Tuning an antibody Fv against a DUF2750 protein

This site on a DUF2750 domain-containing protein from Massilia mixes aromatic and aliphatic side chains with charged and polar groups. A binder has to cover the greasy surface while compensating any polar group it pulls away from water. All structures and binding changes here are computed, and none has been checked by experiment.

Target: MAIDTRQVQAVVMLPGPQRYEYFIKRVAETRTVWSLYRNGWALAKKEDGTMVFPLWPDSDFAKICADYEWTGYAPQAFSLDELVGELLPQLEQDGIVTGVFYTPGARDVMPSAALLLRDLDDELKSQRNP

Starting design: VH: QVQLVQSGAEVKKPGASVKVSCKASGYTLTFQDTNWVRQAPRQGLEWMGMINFRDGETRYAQKFKDRVTMTRDTSTSTVYMELSSLRSEDTAVYYCARGLPLSSGKLGFHYWGQGTLVTVSS VL: DIVMTQTPLSLSVTPGQPASISCRSSESLLDDNGFNLLYWYLHKPGQPPQLLIYLASDRASGVPDRFSGSGSGTDFTLKISRVEAEDVGVYYCMQTLQDPYTFGGGTKVEIK

Numbering runs sequentially along each chain, with no antibody scheme. Binder residues are marked heavy-chain or light-chain, and unmarked residues belong to the target.

Does heavy-chain D55→F with P101→A weaken or strengthen the starting design's grip?

Result: Predicted binding strengthens, and both substitutions are carried forward. The phenylalanine rests against Y37, where aspartate had no lasting contact. The alanine keeps proline's contact with Q90 and adds a backbone hydrogen bond to D94, plausibly using the amide hydrogen that proline lacks. Either change could explain the gain.

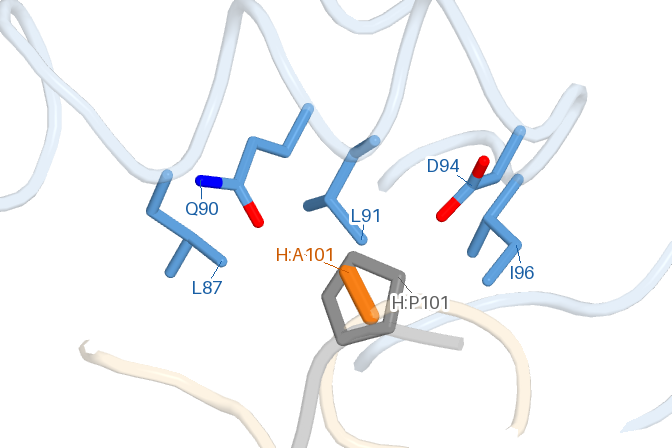
Heavy-chain P101→A near target Q90 and D94, with the old side chain gray, the new one orange and target residues blue. These views use one predicted model apiece and draw its polar contacts as dashes; the text follows the consensus of the predictions, so the two can differ.

How does heavy-chain Y27→N with A101→F rank against the best design so far?

Result: Below it in predicted binding. The phenylalanine adds contacts with L87 and L91, but the asparagine gives up tyrosine's contact with Q93, and heavy-chain T28 loses its backbone hydrogen bond to Q90. The cost may come from either removing or adding a ring.

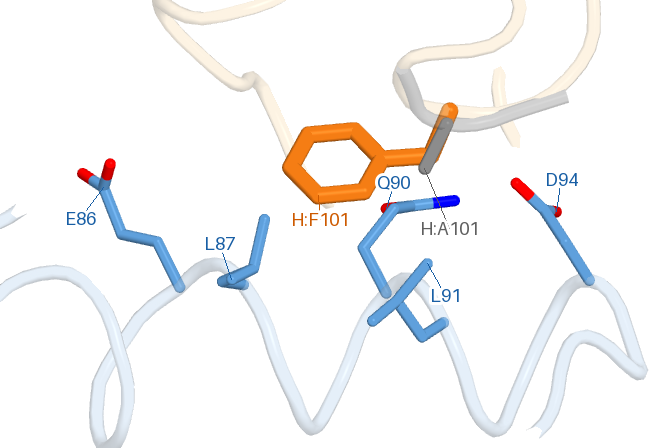
Heavy-chain A101→F with target L87, Q90, L91 and D94.

What's the binding verdict on heavy-chain R54→L with A101→Y?

Result: Unfavorable, with weaker binding predicted. The leucine touches W41 but forfeits arginine's salt bridge to E82. The tyrosine lies against M51, D94 and I96, without alanine's backbone hydrogen bond. The added hydrophobic contact apparently fails to repay these polar losses.

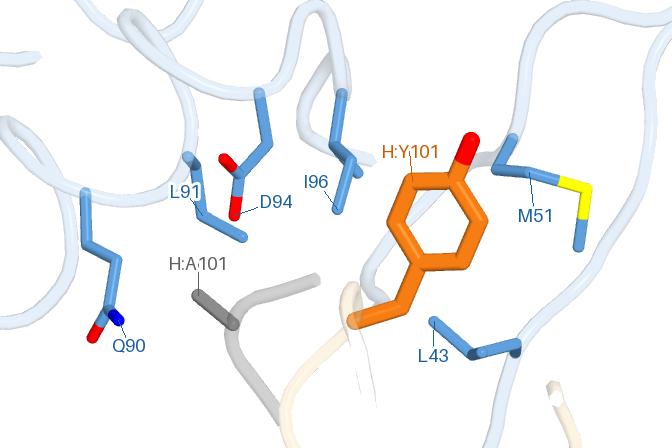
Heavy-chain A101→Y with target M51, D94 and I96.

Does heavy-chain L102→G loosen or tighten the hold on the target?

Result: It tightens the modelled hold and is kept. Leucine sat against W41, F53 and L87, whereas glycine only grazes the target. Elsewhere, heavy-chain F31 regains W41, and heavy-chain Y27 and N52 form hydrogen bonds to target D94 and Y37, respectively. Removing bulk from CDR-H3 may let the neighboring loops settle closer.

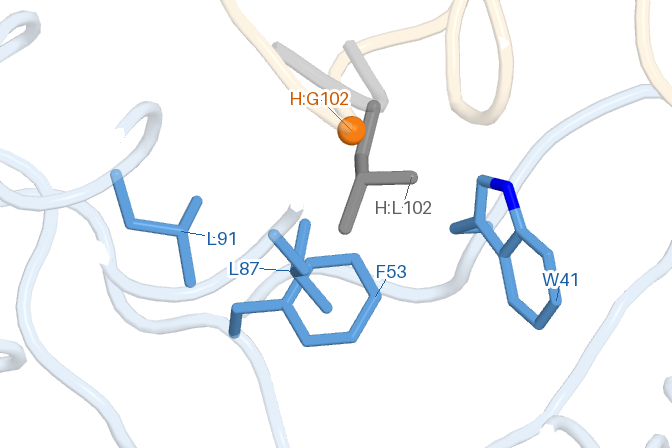
Heavy-chain L102→G with target W41, F53 and L87.

Where does heavy-chain T28→H with F31→L stand against the best design so far?

Result: Lower in computed binding. In CDR-H1, histidine loses threonine's side-chain hydrogen bond to Q90. Leucine still reaches F78 and L87 but misses W41, E82 and E86, suggesting that it covers this patch less well than the broad phenyl ring.

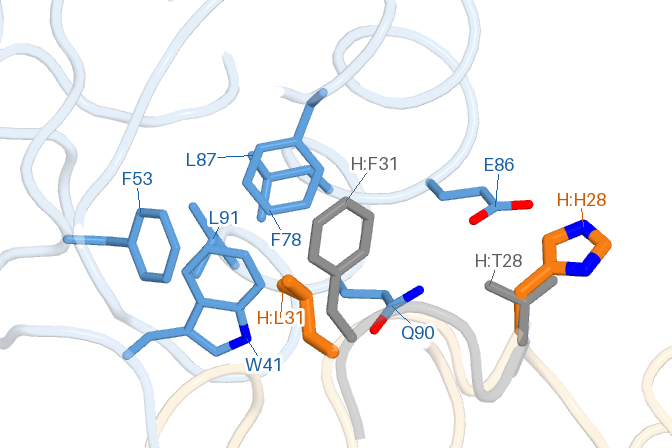
Heavy-chain T28→H and F31→L with target W41, F78, E86, L87 and Q90.

What's the verdict on heavy-chain G102→A?

Result: Indifferent, with no real change predicted, so glycine stays. The added methyl group meets W41 and F53, which glycine hardly reached. There seems to be room for a small side chain, but no reward for it.

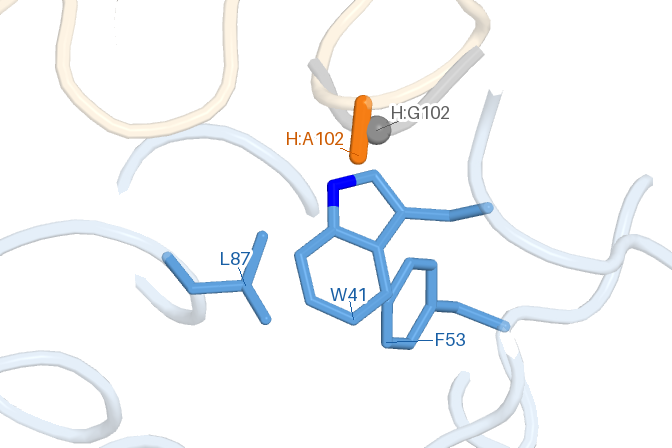
Heavy-chain G102→A with target W41, F53 and L87.

Is the grip weaker or stronger with heavy-chain R59→K and G102→Q?

Result: Weaker, according to the prediction. Lysine, like the arginine before it, only brushes N39. Glutamine presses against W41 and L43, where glycine made little contact. Unwelcome bulk would fit the earlier gain from removing leucine, although the lysine may contribute.

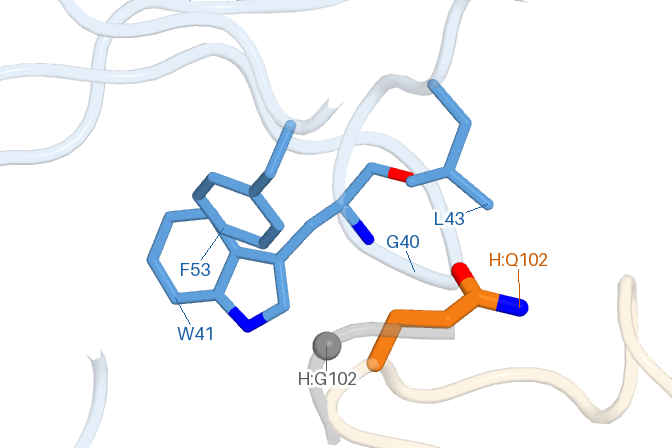
Heavy-chain G102→Q with target W41, L43 and F53.

How should the mutant with heavy-chain T28→Y and F31→L be ranked?

Result: Below the best design so far in modelled binding. Tyrosine stays against E86 but loses threonine's hydrogen bonds to Q90. Leucine keeps W41 this time, adding a backbone hydrogen bond, yet again misses E82 and E86. Since the leucine is never tried alone, its share of the loss is uncertain.

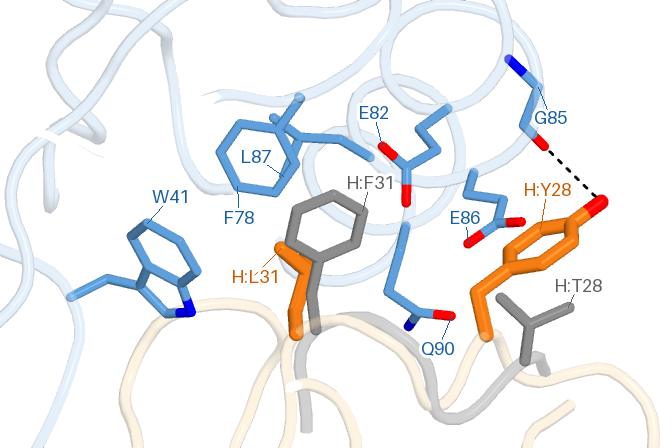
Heavy-chain T28→Y and F31→L with target W41, E82, E86 and Q90.

What's the binding verdict on heavy-chain G105→N with light-chain N36→T?

Result: Favorable, with stronger binding predicted, and both are kept. The new asparagine hydrogen-bonds to the backbone of N39, where glycine had no stable partner. The light-chain position makes no lasting target contact before or after. The new bond is thus the likelier cause, though contacts also shift elsewhere: heavy-chain A101 leaves Q90 and D94 for F53.

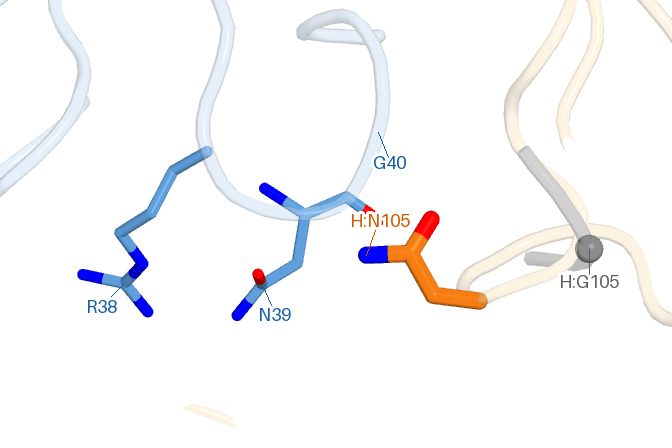
Heavy-chain G105→N with target R38, N39 and G40.

Does heavy-chain R54→Y with G102→P strengthen or weaken binding?

Result: It is predicted to weaken it. Tyrosine replaces the salt bridge to E82 with a neutral hydrogen bond and loses arginine's contacts with W41, F78 and the A77 backbone. Proline fills space beside W41, F53 and L87, much as the original leucine did. Both changes are plausible liabilities.

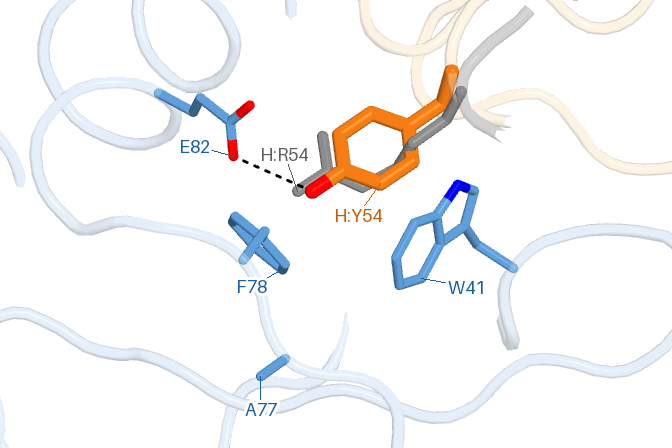
Heavy-chain R54→Y with target W41, A77, F78 and E82.

Where does heavy-chain A101→S rank against the best design so far?

Result: Level with it in predicted binding, so alanine remains. Serine exchanges the contact with F53 for backbone and side-chain hydrogen bonds to D94. These may only just offset the lost contact and the cost of taking a hydroxyl out of water.

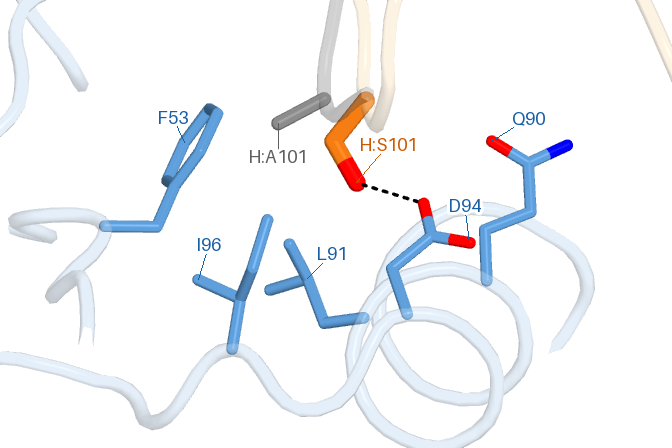
Heavy-chain A101→S with target F53, Q90 and D94.

What's the verdict on heavy-chain S103→A with light-chain N33→D?

Result: No real change in computed binding, and neither is adopted. Alanine loses serine's hydrogen bond to the W41 backbone, but heavy-chain S104 picks one up. The aspartate bonds to Y73, whereas asparagine bonded to the E69 backbone. The exchanges appear to balance.

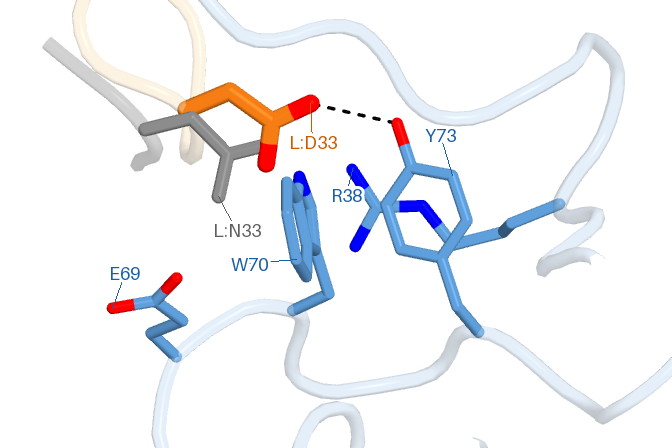
Light-chain N33→D with target E69 and Y73.

Does heavy-chain T28→I with S103→R tighten or loosen the grip?

Result: The predicted grip is far looser. Isoleucine only skims E86 and Q90, losing threonine's backbone hydrogen bond, and heavy-chain T30 and F31 no longer nestle against E86. Arginine keeps serine's contact with L43 but not its bond to the W41 backbone. Disturbing CDR-H1 and CDR-H3 together may explain the size of the drop.

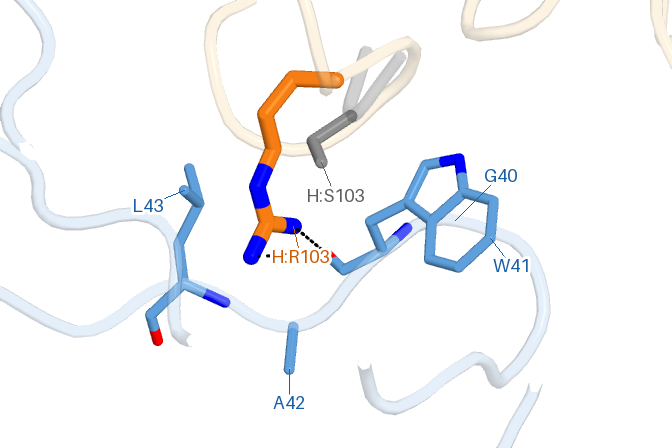
Heavy-chain S103→R with target W41 and L43.

How does heavy-chain Y27→F with L100→I compare with the best design so far?

Result: It falls below in predicted binding. Without tyrosine's hydroxyl, the ring scarcely reaches Q90. Isoleucine keeps leucine's contact with D94 and adds I96, but heavy-chain T30 and F31 again lose their close fit with E86. Even conservative substitutions may unsettle their neighbors.

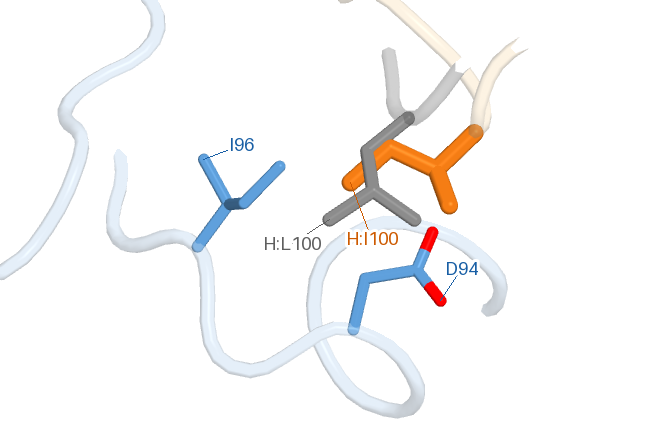
Heavy-chain L100→I with target D94 and I96.

What's the binding verdict on heavy-chain R54→E with A101→P?

Result: Strongly unfavorable, with far weaker binding expected. Glutamate puts a negative charge beside E82, probably turning arginine's attraction into repulsion. Proline contacts Q90 and D94 instead of F53, and heavy-chain S103 loses its hold on W41 and L43, so charge may not be the whole explanation.

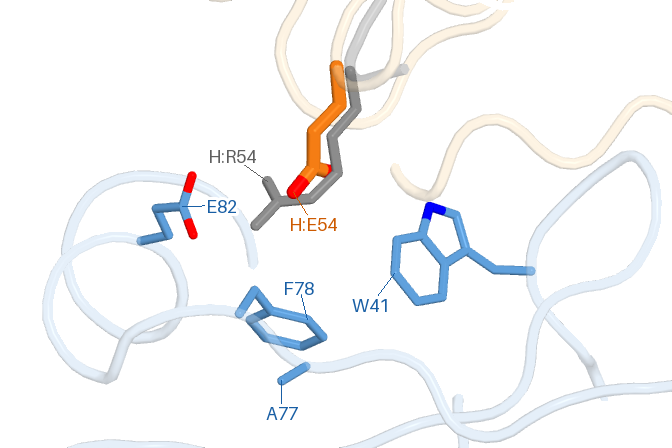
Heavy-chain R54→E with target W41, F78 and E82.

Does light-chain N33→M weaken or strengthen the grip?

Result: Neither, as modelled binding is essentially unchanged, and asparagine stays. Methionine trades the hydrogen bond to the E69 backbone for close contact with E69 and W70. This CDR-L1 position seems to accept quite different chemistries.

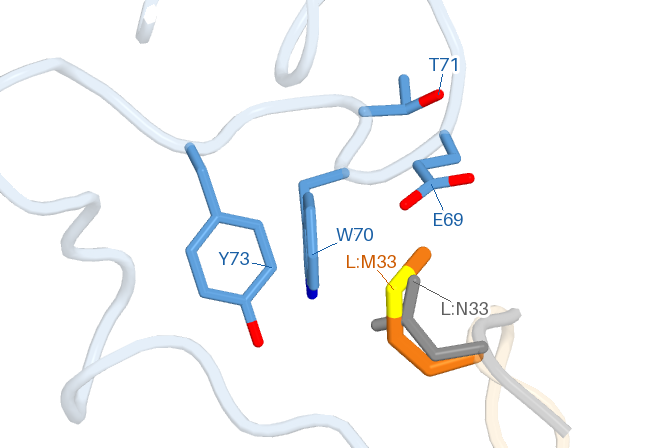
Light-chain N33→M with target E69, W70 and Y73.

The best design overall carries heavy-chain D55→F, P101→A, L102→G and G105→N, plus light-chain N36→T. Its predicted binding is far better than that of the start, and its interface is modelled with confidence.

Final design: VH: QVQLVQSGAEVKKPGASVKVSCKASGYTLTFQDTNWVRQAPRQGLEWMGMINFRFGETRYAQKFKDRVTMTRDTSTSTVYMELSSLRSEDTAVYYCARGLAGSSNKLGFHYWGQGTLVTVSS VL: DIVMTQTPLSLSVTPGQPASISCRSSESLLDDNGFTLLYWYLHKPGQPPQLLIYLASDRASGVPDRFSGSGSGTDFTLKISRVEAEDVGVYYCMQTLQDPYTFGGGTKVEIK

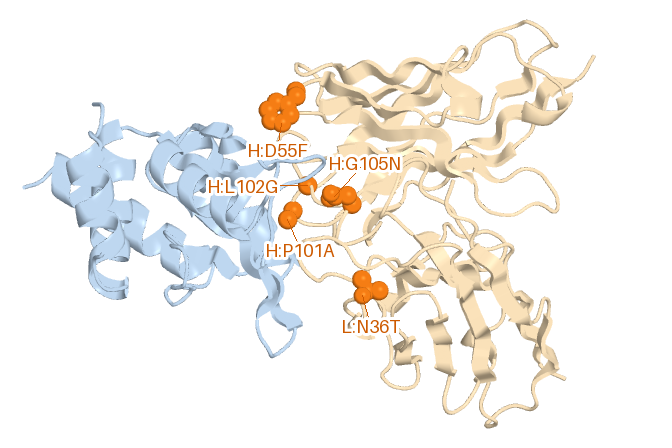
The final complex, with the target pale blue, the binder pale orange and side chains that differ from the start as orange spheres.

What does this target want from a binder? The predictions favor aromatic cover next to a complementary charge. Heavy-chain F31 spans the patch around W41, F78 and L87, heavy-chain F55 covers Y37 and Q76, and heavy-chain R54 pairs with E82. They also favor keeping heavy-chain Y27 and T28 beside the target's helical E86 and Q90. These preferences are inferred from paired substitutions.

In CDR-H3, the predictions favor small residues: alanine or serine at heavy-chain 101, and glycine or alanine at heavy-chain 102, where a single substitution shows the benefit of losing bulk. An asparagine at heavy-chain 105 can reach the target's loop backbone. Light-chain D32 and D58 form salt bridges with target R38 and K45, although no mutant tests them.

The changes to avoid, on the same computed evidence, are large side chains or proline at heavy-chain 101 and 102, bulkier replacements for heavy-chain T28, loss of the ring at heavy-chain 31, and removal or especially reversal of the positive charge facing E82.